# Designing a nanobody against a DipZ thioredoxin-like domain

The target is a DipZ thioredoxin-like C-terminal domain-containing protein from Pseudomonadota.

Target sequence: MGFVSPEGLRADAANAYSISQPGVNEWSLSGTWTIGAERAVLDKPDGSIVYRFSARDLHLVLGPGFRGKPVPFQVTIDGKAPGSDRGADADADGNGTVTSTRLYQLVRQSGDVEERTFEIRFFDSGVEAYAFTFG

Starting nanobody, numbered sequentially along the chain: QVQLVESGGGLVQPGGSLRLSCAASGFTFSDRFSSWVRQAPGEGFEWVSSILRDGETDDGDSAKGRFTTSRDDAKNTLYLQMSNLQPEDTGVYYCATIEIELILSGTLSWGQGTQVTVSS

Computed backbone of the complex, before any changes:
Amino acid sequence: MGFVSPEGLRADAANAYSISQPGVNEWSLSGTWTIGAERAVLDKPDGSIVYRFSARDLHLVLGPGFRGKPVPFQVTIDGKAPGSDRGADADADGNGTVTSTRLYQLVRQSGDVEERTFEIRFFDSGVEAYAFTFG
Amino acid sequence: QVQLVESGGGLVQPGGSLRLSCAASGFTFSDRFSSWVRQAPGEGFEWVSSILRDGETDDGDSAKGRFTTSRDDAKNTLYLQMSNLQPEDTGVYYCATIEIELILSGTLSWGQGTQVTVSS
């Protein structure tokens, strides 16, 4: 399943989760999220998703906050700003905003494709996370 | 096998209209998150619109007021009705879909694209 937060998956109820360092194709959450069948919704401000991946491109399908409120985010790769590894929907410092429900292009590795740890931090509640895809 | 085939592109004059279609096989659009995406010459991909599993749509800034995204579940076909087209709408239009296999895990599929050219 790939979810490695120590609290374990608690479907369909708000739960506080903690980061656990993922292996390749594993992920963990920080913050208070409601995890459903199709999406995870951040219930309180300041939550994160951590994912360890090995691909040229990392995309994430995200939706905005309650009533469409934009949700600002910051991406890091291995704990650092993405710089030249940023995707089209983040700046070099990793900053972006979820404004619509769509696929966000968050990472495109510029050099050799390596295993990296992706983190996205959301600053406001209500953001909906649906799915990672890789290219 | 999942397959997406876009059609309906062509050459139109500014102010004209086109209806793009995306026929699917190997899956049902009502089971997936889907979108229209375009790429202008020499540019990156631009999101045009999304349609959720329940049929609800969300449009990008360039599409609002001019483009309508819809889905015909009986024909398993996604549509983009474009009106008042301008030269900056020129590009290859793709239909894309994501299958959510497990929470936070999806598979992206693209069609081959259909060319839209808006010029005098």

Every structure and binding outcome here is a computational prediction, and none comes from an experiment.

## I103T/L104Y

Problem: How does the starting design fare with threonine and tyrosine at these CDR3 positions?

Solution: The variant underperforms in silico and is dropped. Binder I103 packs on target W27, I35, E38 and R39, whereas threonine touches M1 and makes a backbone hydrogen bond to W27. Binder Y104 gains hydrogen bonds to the target backbone at G36 and R39, but loses leucine's packing on I49, A129 and F132 and its backbone bond to Y130. The new polar contacts may not repay the lost hydrophobic fit.

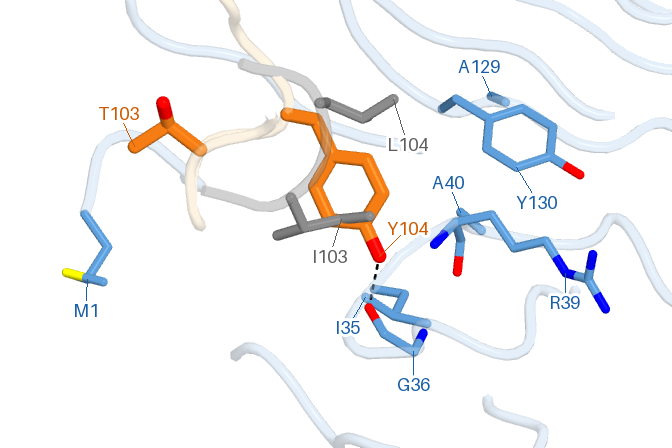
I103T/L104Y near target I35, G36, R39 and Y130, with old side chains gray, new ones orange and target residues blue. Only one of the repeated predictions is pictured each time, with dashes for its possible hydrogen bonds; the text counts only contacts that most of the models share.

## L52R/L102Y

Problem: What follows when a CDR2 leucine becomes arginine and a CDR3 leucine becomes tyrosine?

Solution: The pair is predicted to improve binding and becomes the working design. Binder R52 keeps leucine's packing on target T101 and adds a hydrogen bond, although binder S50 and D58 lose their bonds to that residue's backbone. Binder Y102 only grazes target M1, where leucine packed. Arginine's long, polar side chain plausibly suits this loop threonine, but neither substitution is tested alone.

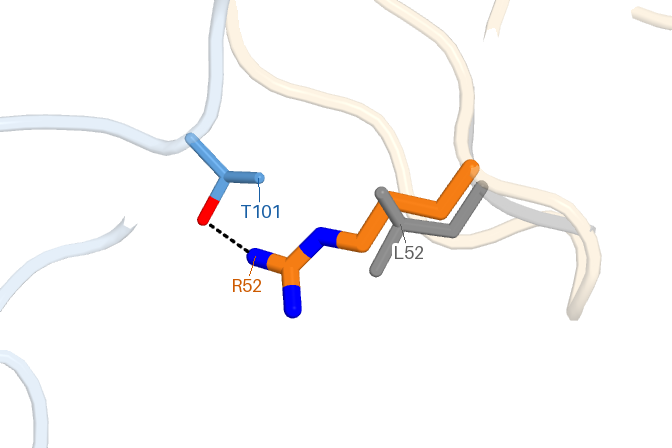
L52R beside target T101.

## L104I/T107A

Problem: Does CDR3 tolerate an isomer of leucine together with a smaller residue at 107?

Solution: This variant is computed to be strongly unfavorable. Binder I104 still touches target W27, A129 and F132, but loses packing on I49 and Y130 and the backbone bond to F132. Binder A107 gives up only a faint contact with target T133. Isoleucine branches closer to the backbone than leucine, which may disturb pairing with the target strand.

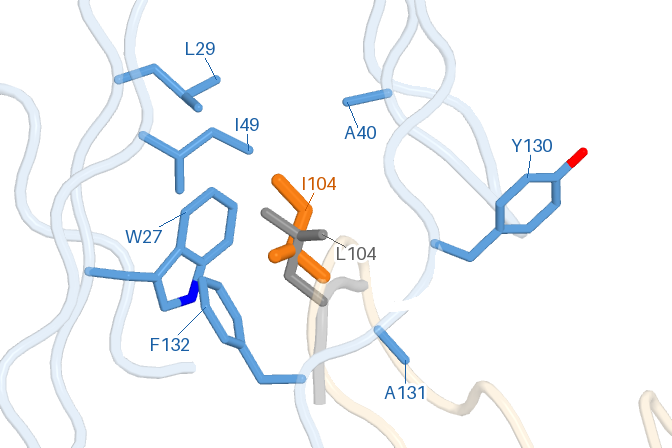
L104I among target W27, I49, Y130 and F132.

## I100T/Y102N

Problem: What do two smaller, polar residues do in CDR3?

Solution: Predicted binding is essentially unchanged, and the working design stays. Binder T100 trades isoleucine's packing on target Y130 for a light touch on A131, while N102 loses tyrosine's marginal contact with target M1. The old side chains seem to contribute little at this stage.

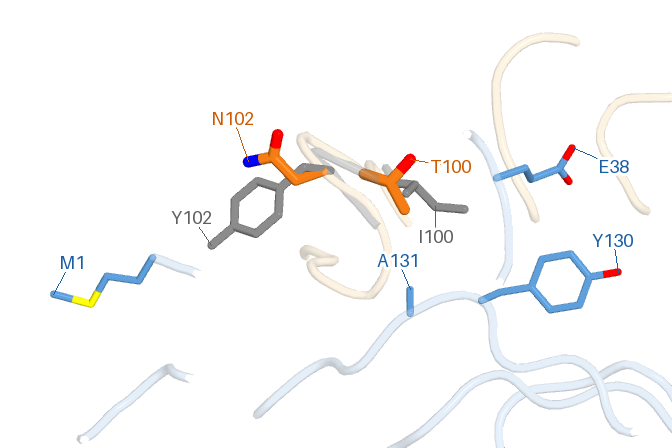
I100T/Y102N near target M1, Y130 and A131.

## I100E/S105M

Problem: How do glutamate and methionine fare in the same loop?

Solution: They are predicted to impair binding severely. Binder E100 has no stable contact, where isoleucine packed on target Y130. Binder M105 reaches target W27 instead of brushing Y130, A131 and F132 as serine does. Meanwhile, binder I103 loses target W27 and binder L104 loses target I49, suggesting that methionine crowds its neighbors. The new charge may also cost something.

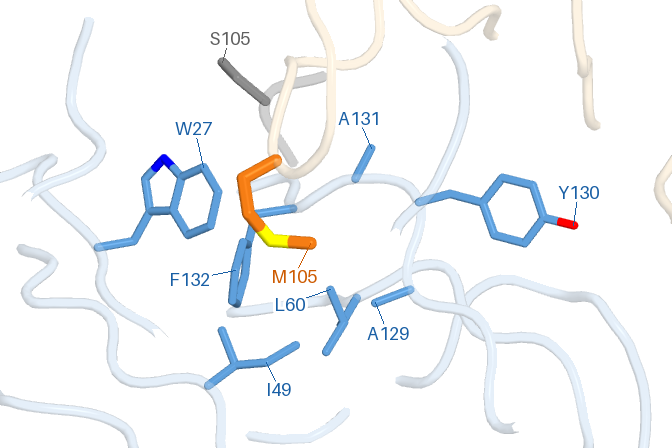
S105M near target W27, I49, Y130 and F132.

## F33E/I103Y

Problem: What happens if CDR1 exchanges a ring for an acid while CDR3 gains a ring?

Solution: The combination underperforms in silico. Binder F33 packs on target V61, T101 and R102, but glutamate scarcely reaches V61 and T101, and binder R52 loses hold of target T101. Binder Y103 leaves target W27 and R39 for M1, L9 and I35 through A37. Those gains may not offset the loosening around target T101.

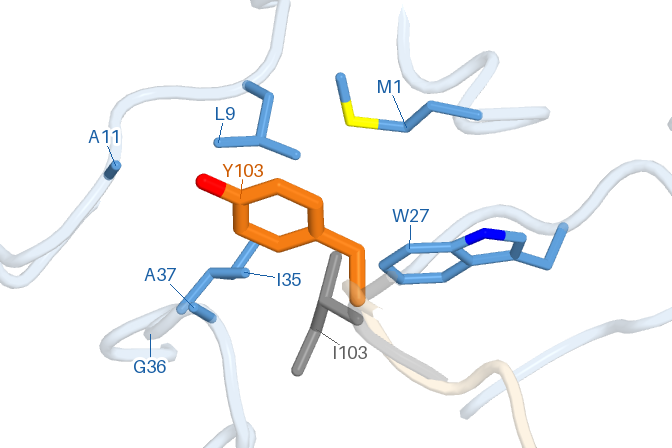
I103Y near target L9, W27, I35 and A37.

## S50Y/I100F

Problem: Are aromatic residues welcome at CDR2 position 50 and CDR3 position 100?

Solution: Together they are computed to be unfavorable. Binder Y50 replaces serine's light contacts with packing on target R102 and L103 and a hydrogen bond to the latter's backbone. Binder F100 keeps target Y130 and adds A131. However, binder W47 loses target R102 and binder L108 loses target L103, so the bulky tyrosine may displace useful packing.

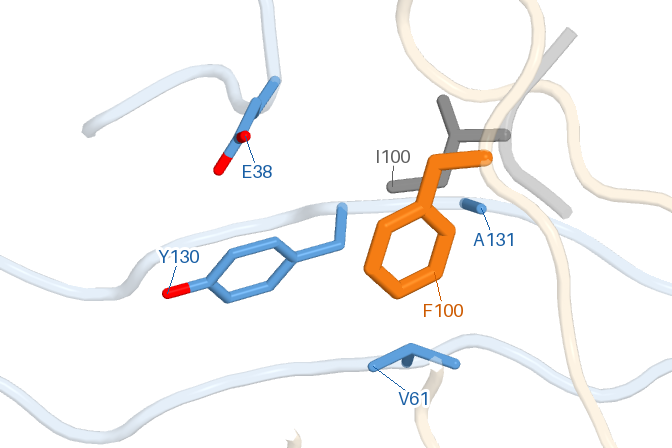
I100F near target V61, Y130 and A131.

## I103V/L104V/L108S

Problem: What is the effect of shortening three CDR3 side chains?

Solution: The variant is predicted to impair binding. Binder V103 touches more of the target than isoleucine does, adding I35, E38 and A40. Binder V104 keeps its backbone bonds but loses packing on target I49, A129 and Y130, and binder S108 loses target L103. Thinner packing at 104 and 108 is a plausible cause.

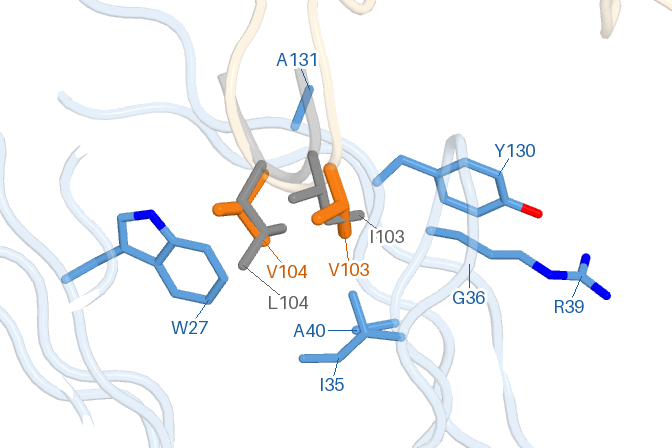
I103V/L104V near target W27, I35, A40 and Y130.

## I103Y/G106R/L108F

Problem: And if three CDR3 side chains grow instead?

Solution: The result is computed to be highly unfavorable. No reliable binding pose emerges, so the new contacts are unknown. In the working design, binder I103 packs on target W27 and R39, binder L108 on target L103 and T133, and binder G106 makes a backbone bond with target F132. Arginine may obstruct that close approach, though the other substitutions could contribute.

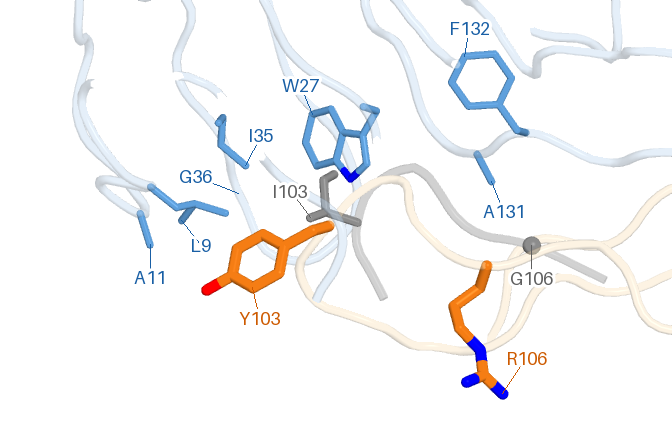
I103Y/G106R near target W27, I35, A131 and F132.

## F33L/G106Y

Problem: How does the design respond to leucine in CDR1 and tyrosine in CDR3?

Solution: It underperforms badly in silico, and the binder cannot be placed with confidence. The variant removes the ring that rests on target V61, T101 and R102 and adds bulk where binder G106 meets target F132. Either could be responsible.

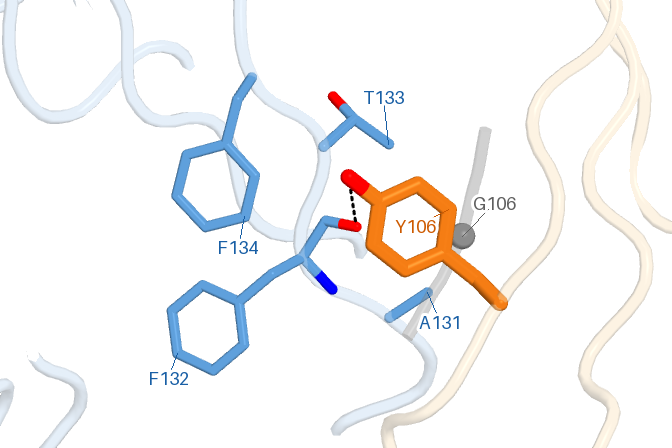
G106Y beside target A131, F132 and T133.

## F33M/I98W

Problem: What comes of a flexible methionine in CDR1 and a large tryptophan in CDR3?

Solution: The pair is predicted to impair binding. Binder M33 keeps target T101 and reaches Y130, but gives up V61 and R102. Binder W98 takes over those residues, keeping target L103 and losing T133. Binder R52 and D58 stop packing on target T101, so the rearrangement may loosen CDR2.

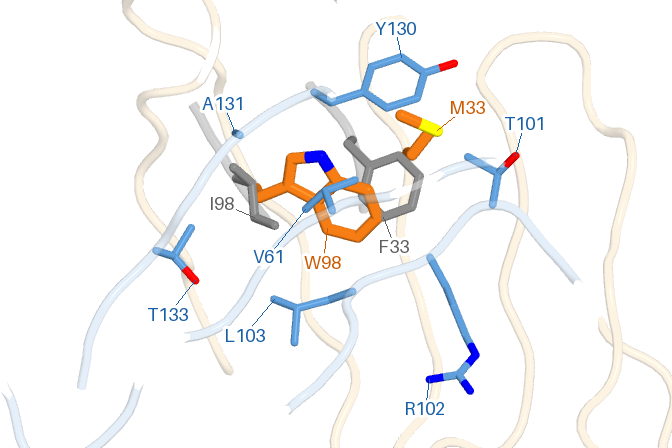
F33M/I98W near target V61, T101, R102 and L103.

## S50G/D58N/L104V

Problem: Can CDR2 shed a hydroxyl and a charge while CDR3 takes a valine?

Solution: This variant falls far behind in silico and has no dependable pose. In the working design, binder S50 and D58 lie against the target's S100 to R102 stretch, and binder L104 packs around target W27 and Y130. Valine at 104 retained a pose in I103V/L104V/L108S, which suggests that the CDR2 substitutions add to the damage.

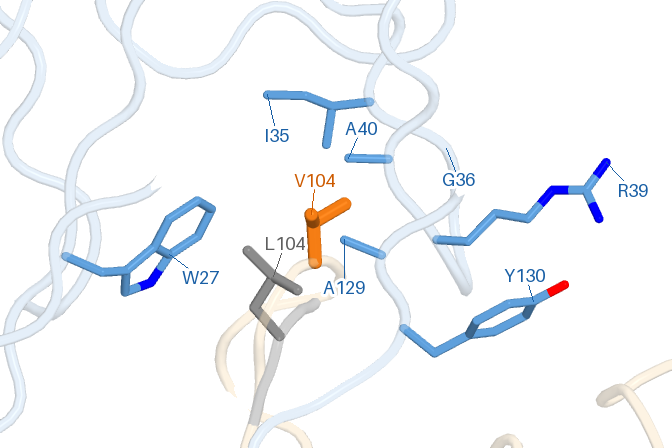
L104V near target W27, A129 and Y130.

## S50E/G106L

Problem: What do an acid in CDR2 and a leucine in CDR3 bring?

Solution: They are predicted to impair binding sharply, leaving no credible pose. Binder S50 only skims target T101 and R102, while binder G106 bonds to the backbone of target F132. Arginine, tyrosine and leucine at 106 all accompany a lost pose. None is tested alone, but the pattern suggests little room for a side chain.

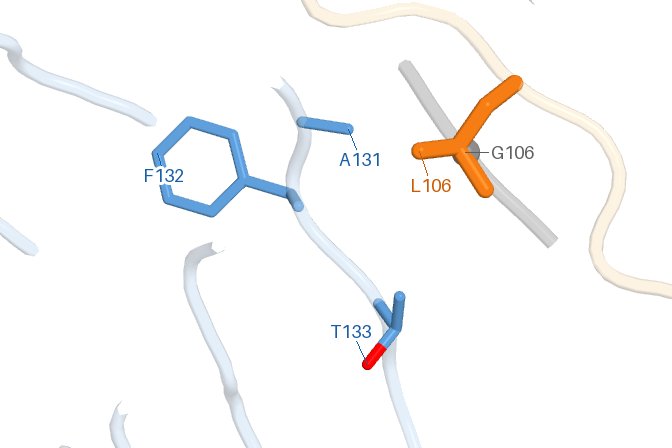
G106L beside target A131, F132 and T133.

## I98V/I100F

Problem: How does phenylalanine at CDR3 position 100 fare with a smaller neighbor at 98?

Solution: The variant outperforms the working design in silico and replaces it. Binder V98 keeps target T133 but releases L103. Binder F100 spreads across target V61, Y130 and A131, where isoleucine packed only on Y130. A flat ring plausibly suits this largely hydrophobic strand surface. Since S50Y/I100F underperforms, any benefit appears to depend on the accompanying substitution.

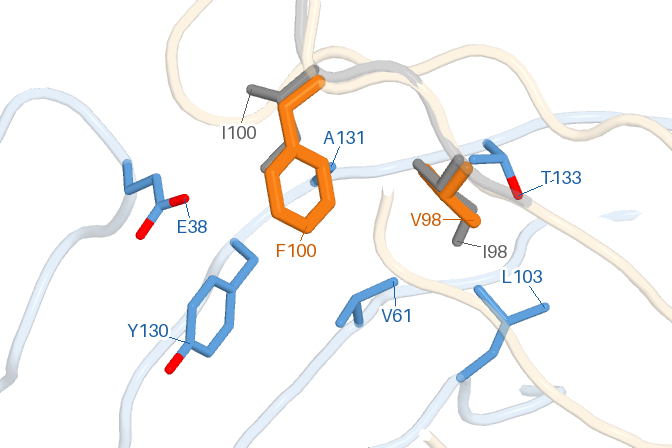
I98V/I100F near target V61, Y130, A131 and T133.

## V98L/L108G

Problem: What if CDR3 gains bulk at 98 and loses its side chain at 108?

Solution: This is computed to be very unfavorable, with no trustworthy pose. Binder V98 and L108 both pack on target T133 in the working design, and the leucine also covers target L103. Glycine cannot supply that packing and may make the loop too flexible, although leucine at 98 could share the blame.

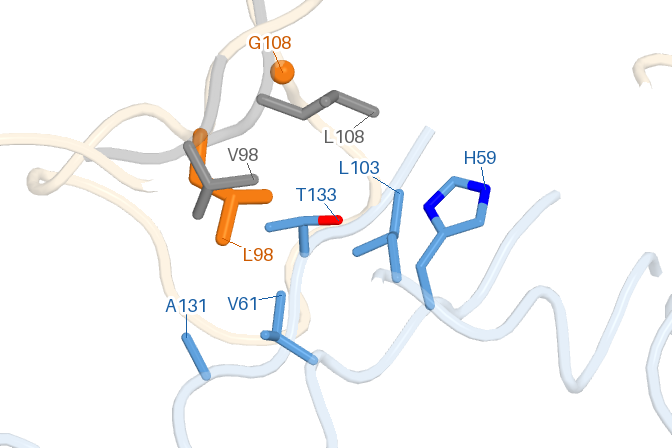
V98L/L108G laid onto the earlier design's pose, near target H59, L103 and T133.

## R53Q/I103P/L108E

Problem: How do glutamine in CDR2 and proline and glutamate in CDR3 work together?

Solution: The trio is predicted to improve binding and becomes the working design. Binder Q53 gives up arginine's salt bridge to target E38. Binder P103 keeps target W27 and trades I35 and R39 for L9, while binder Y102 settles on target G36 and A37. Binder E108 preserves leucine's packing on target L103 and T133 and adds hydrogen bonds to H59 and T133. Glutamate may suit this partly polar patch, and proline may stiffen the loop, but their contributions are not separated.

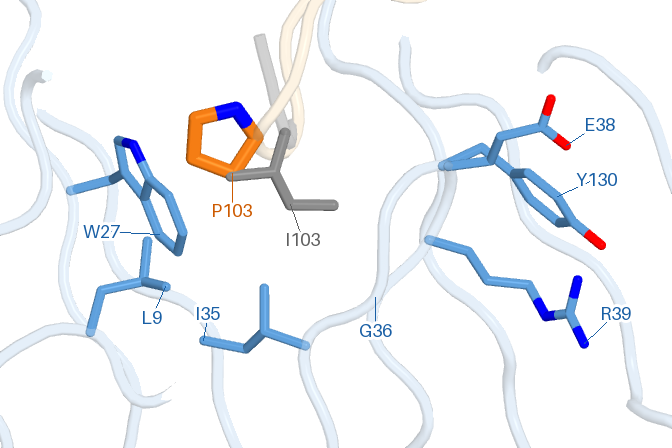
I103P near target L9, W27, I35 and R39.

## L104A/E108I

Problem: What happens with alanine at 104 and a hydrophobic residue back at 108 in CDR3?

Solution: The variant underperforms by a wide margin in silico and yields no convincing pose. Alanine is probably too short to reproduce binder L104's packing on target W27, A129 and Y130. Isoleucine cannot make binder E108's side-chain hydrogen bonds to target H59 and T133. Both losses may matter.

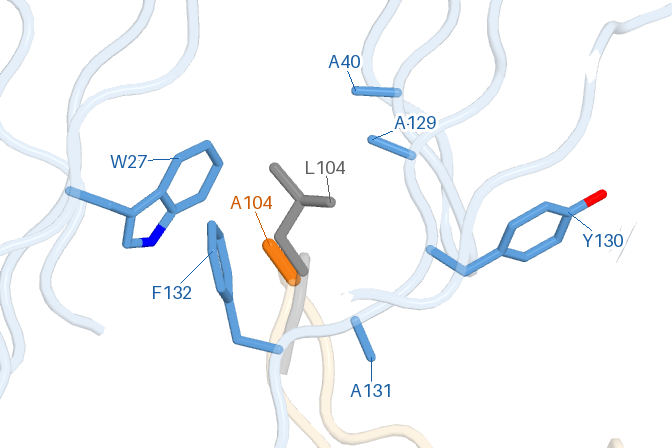
L104A among target W27, A129, Y130 and F132.

## What this target wants from a binder

The best design carries L52R/R53Q/I98V/I100F/L102Y/I103P/L108E. It far outperforms the starting nanobody in silico, and its interface is predicted with confidence.

Final sequence: QVQLVESGGGLVQPGGSLRLSCAASGFTFSDRFSSWVRQAPGEGFEWVSSIRQDGETDDGDSAKGRFTTSRDDAKNTLYLQMSNLQPEDTGVYYCATVEFEYPLSGTESWGQGTQVTVSS

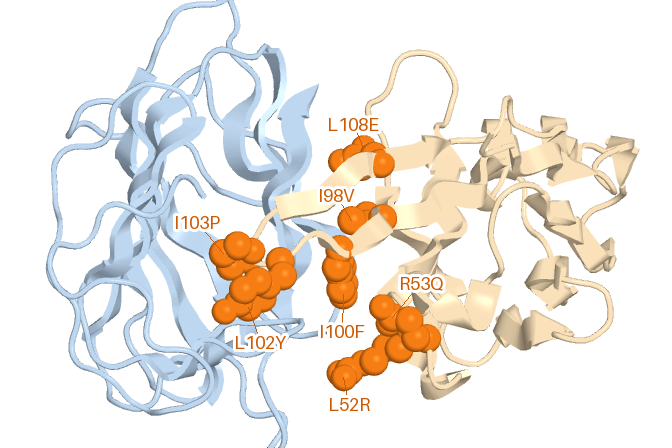
The final complex, with the target pale blue, the binder pale orange and side chains that differ from the start as orange spheres.

The predictions favor a CDR3 that lies along the target's A129 to T133 strand, with binder L104 and G106 making backbone bonds to target F132. Leucine is preferred at 104, against target W27, A129 and Y130, and glycine at 106. Every variant replacing either underperforms, though always with other substitutions present.

Around that core, the favored binder has a small hydrophobic V98 and an aromatic F100 on target V61, with Y102 and P103 near target L9. Binder position 108 appears to want a side chain long enough to pack on target L103 and T133, and glutamate also offers hydrogen bonds to target H59 and T133.

At target S100 to R102, the predictions favor the aromatic binder residues F33 and W47, a small S50, a hydrogen-bonding R52 and a retained D58. The salt bridge to target E38 appears dispensable.

The computed results argue against adding a side chain at binder position 106, reshaping L104, replacing F33, shrinking 108 or crowding 50 and 105. New contacts often fail to improve predicted binding when established ones are lost alongside them.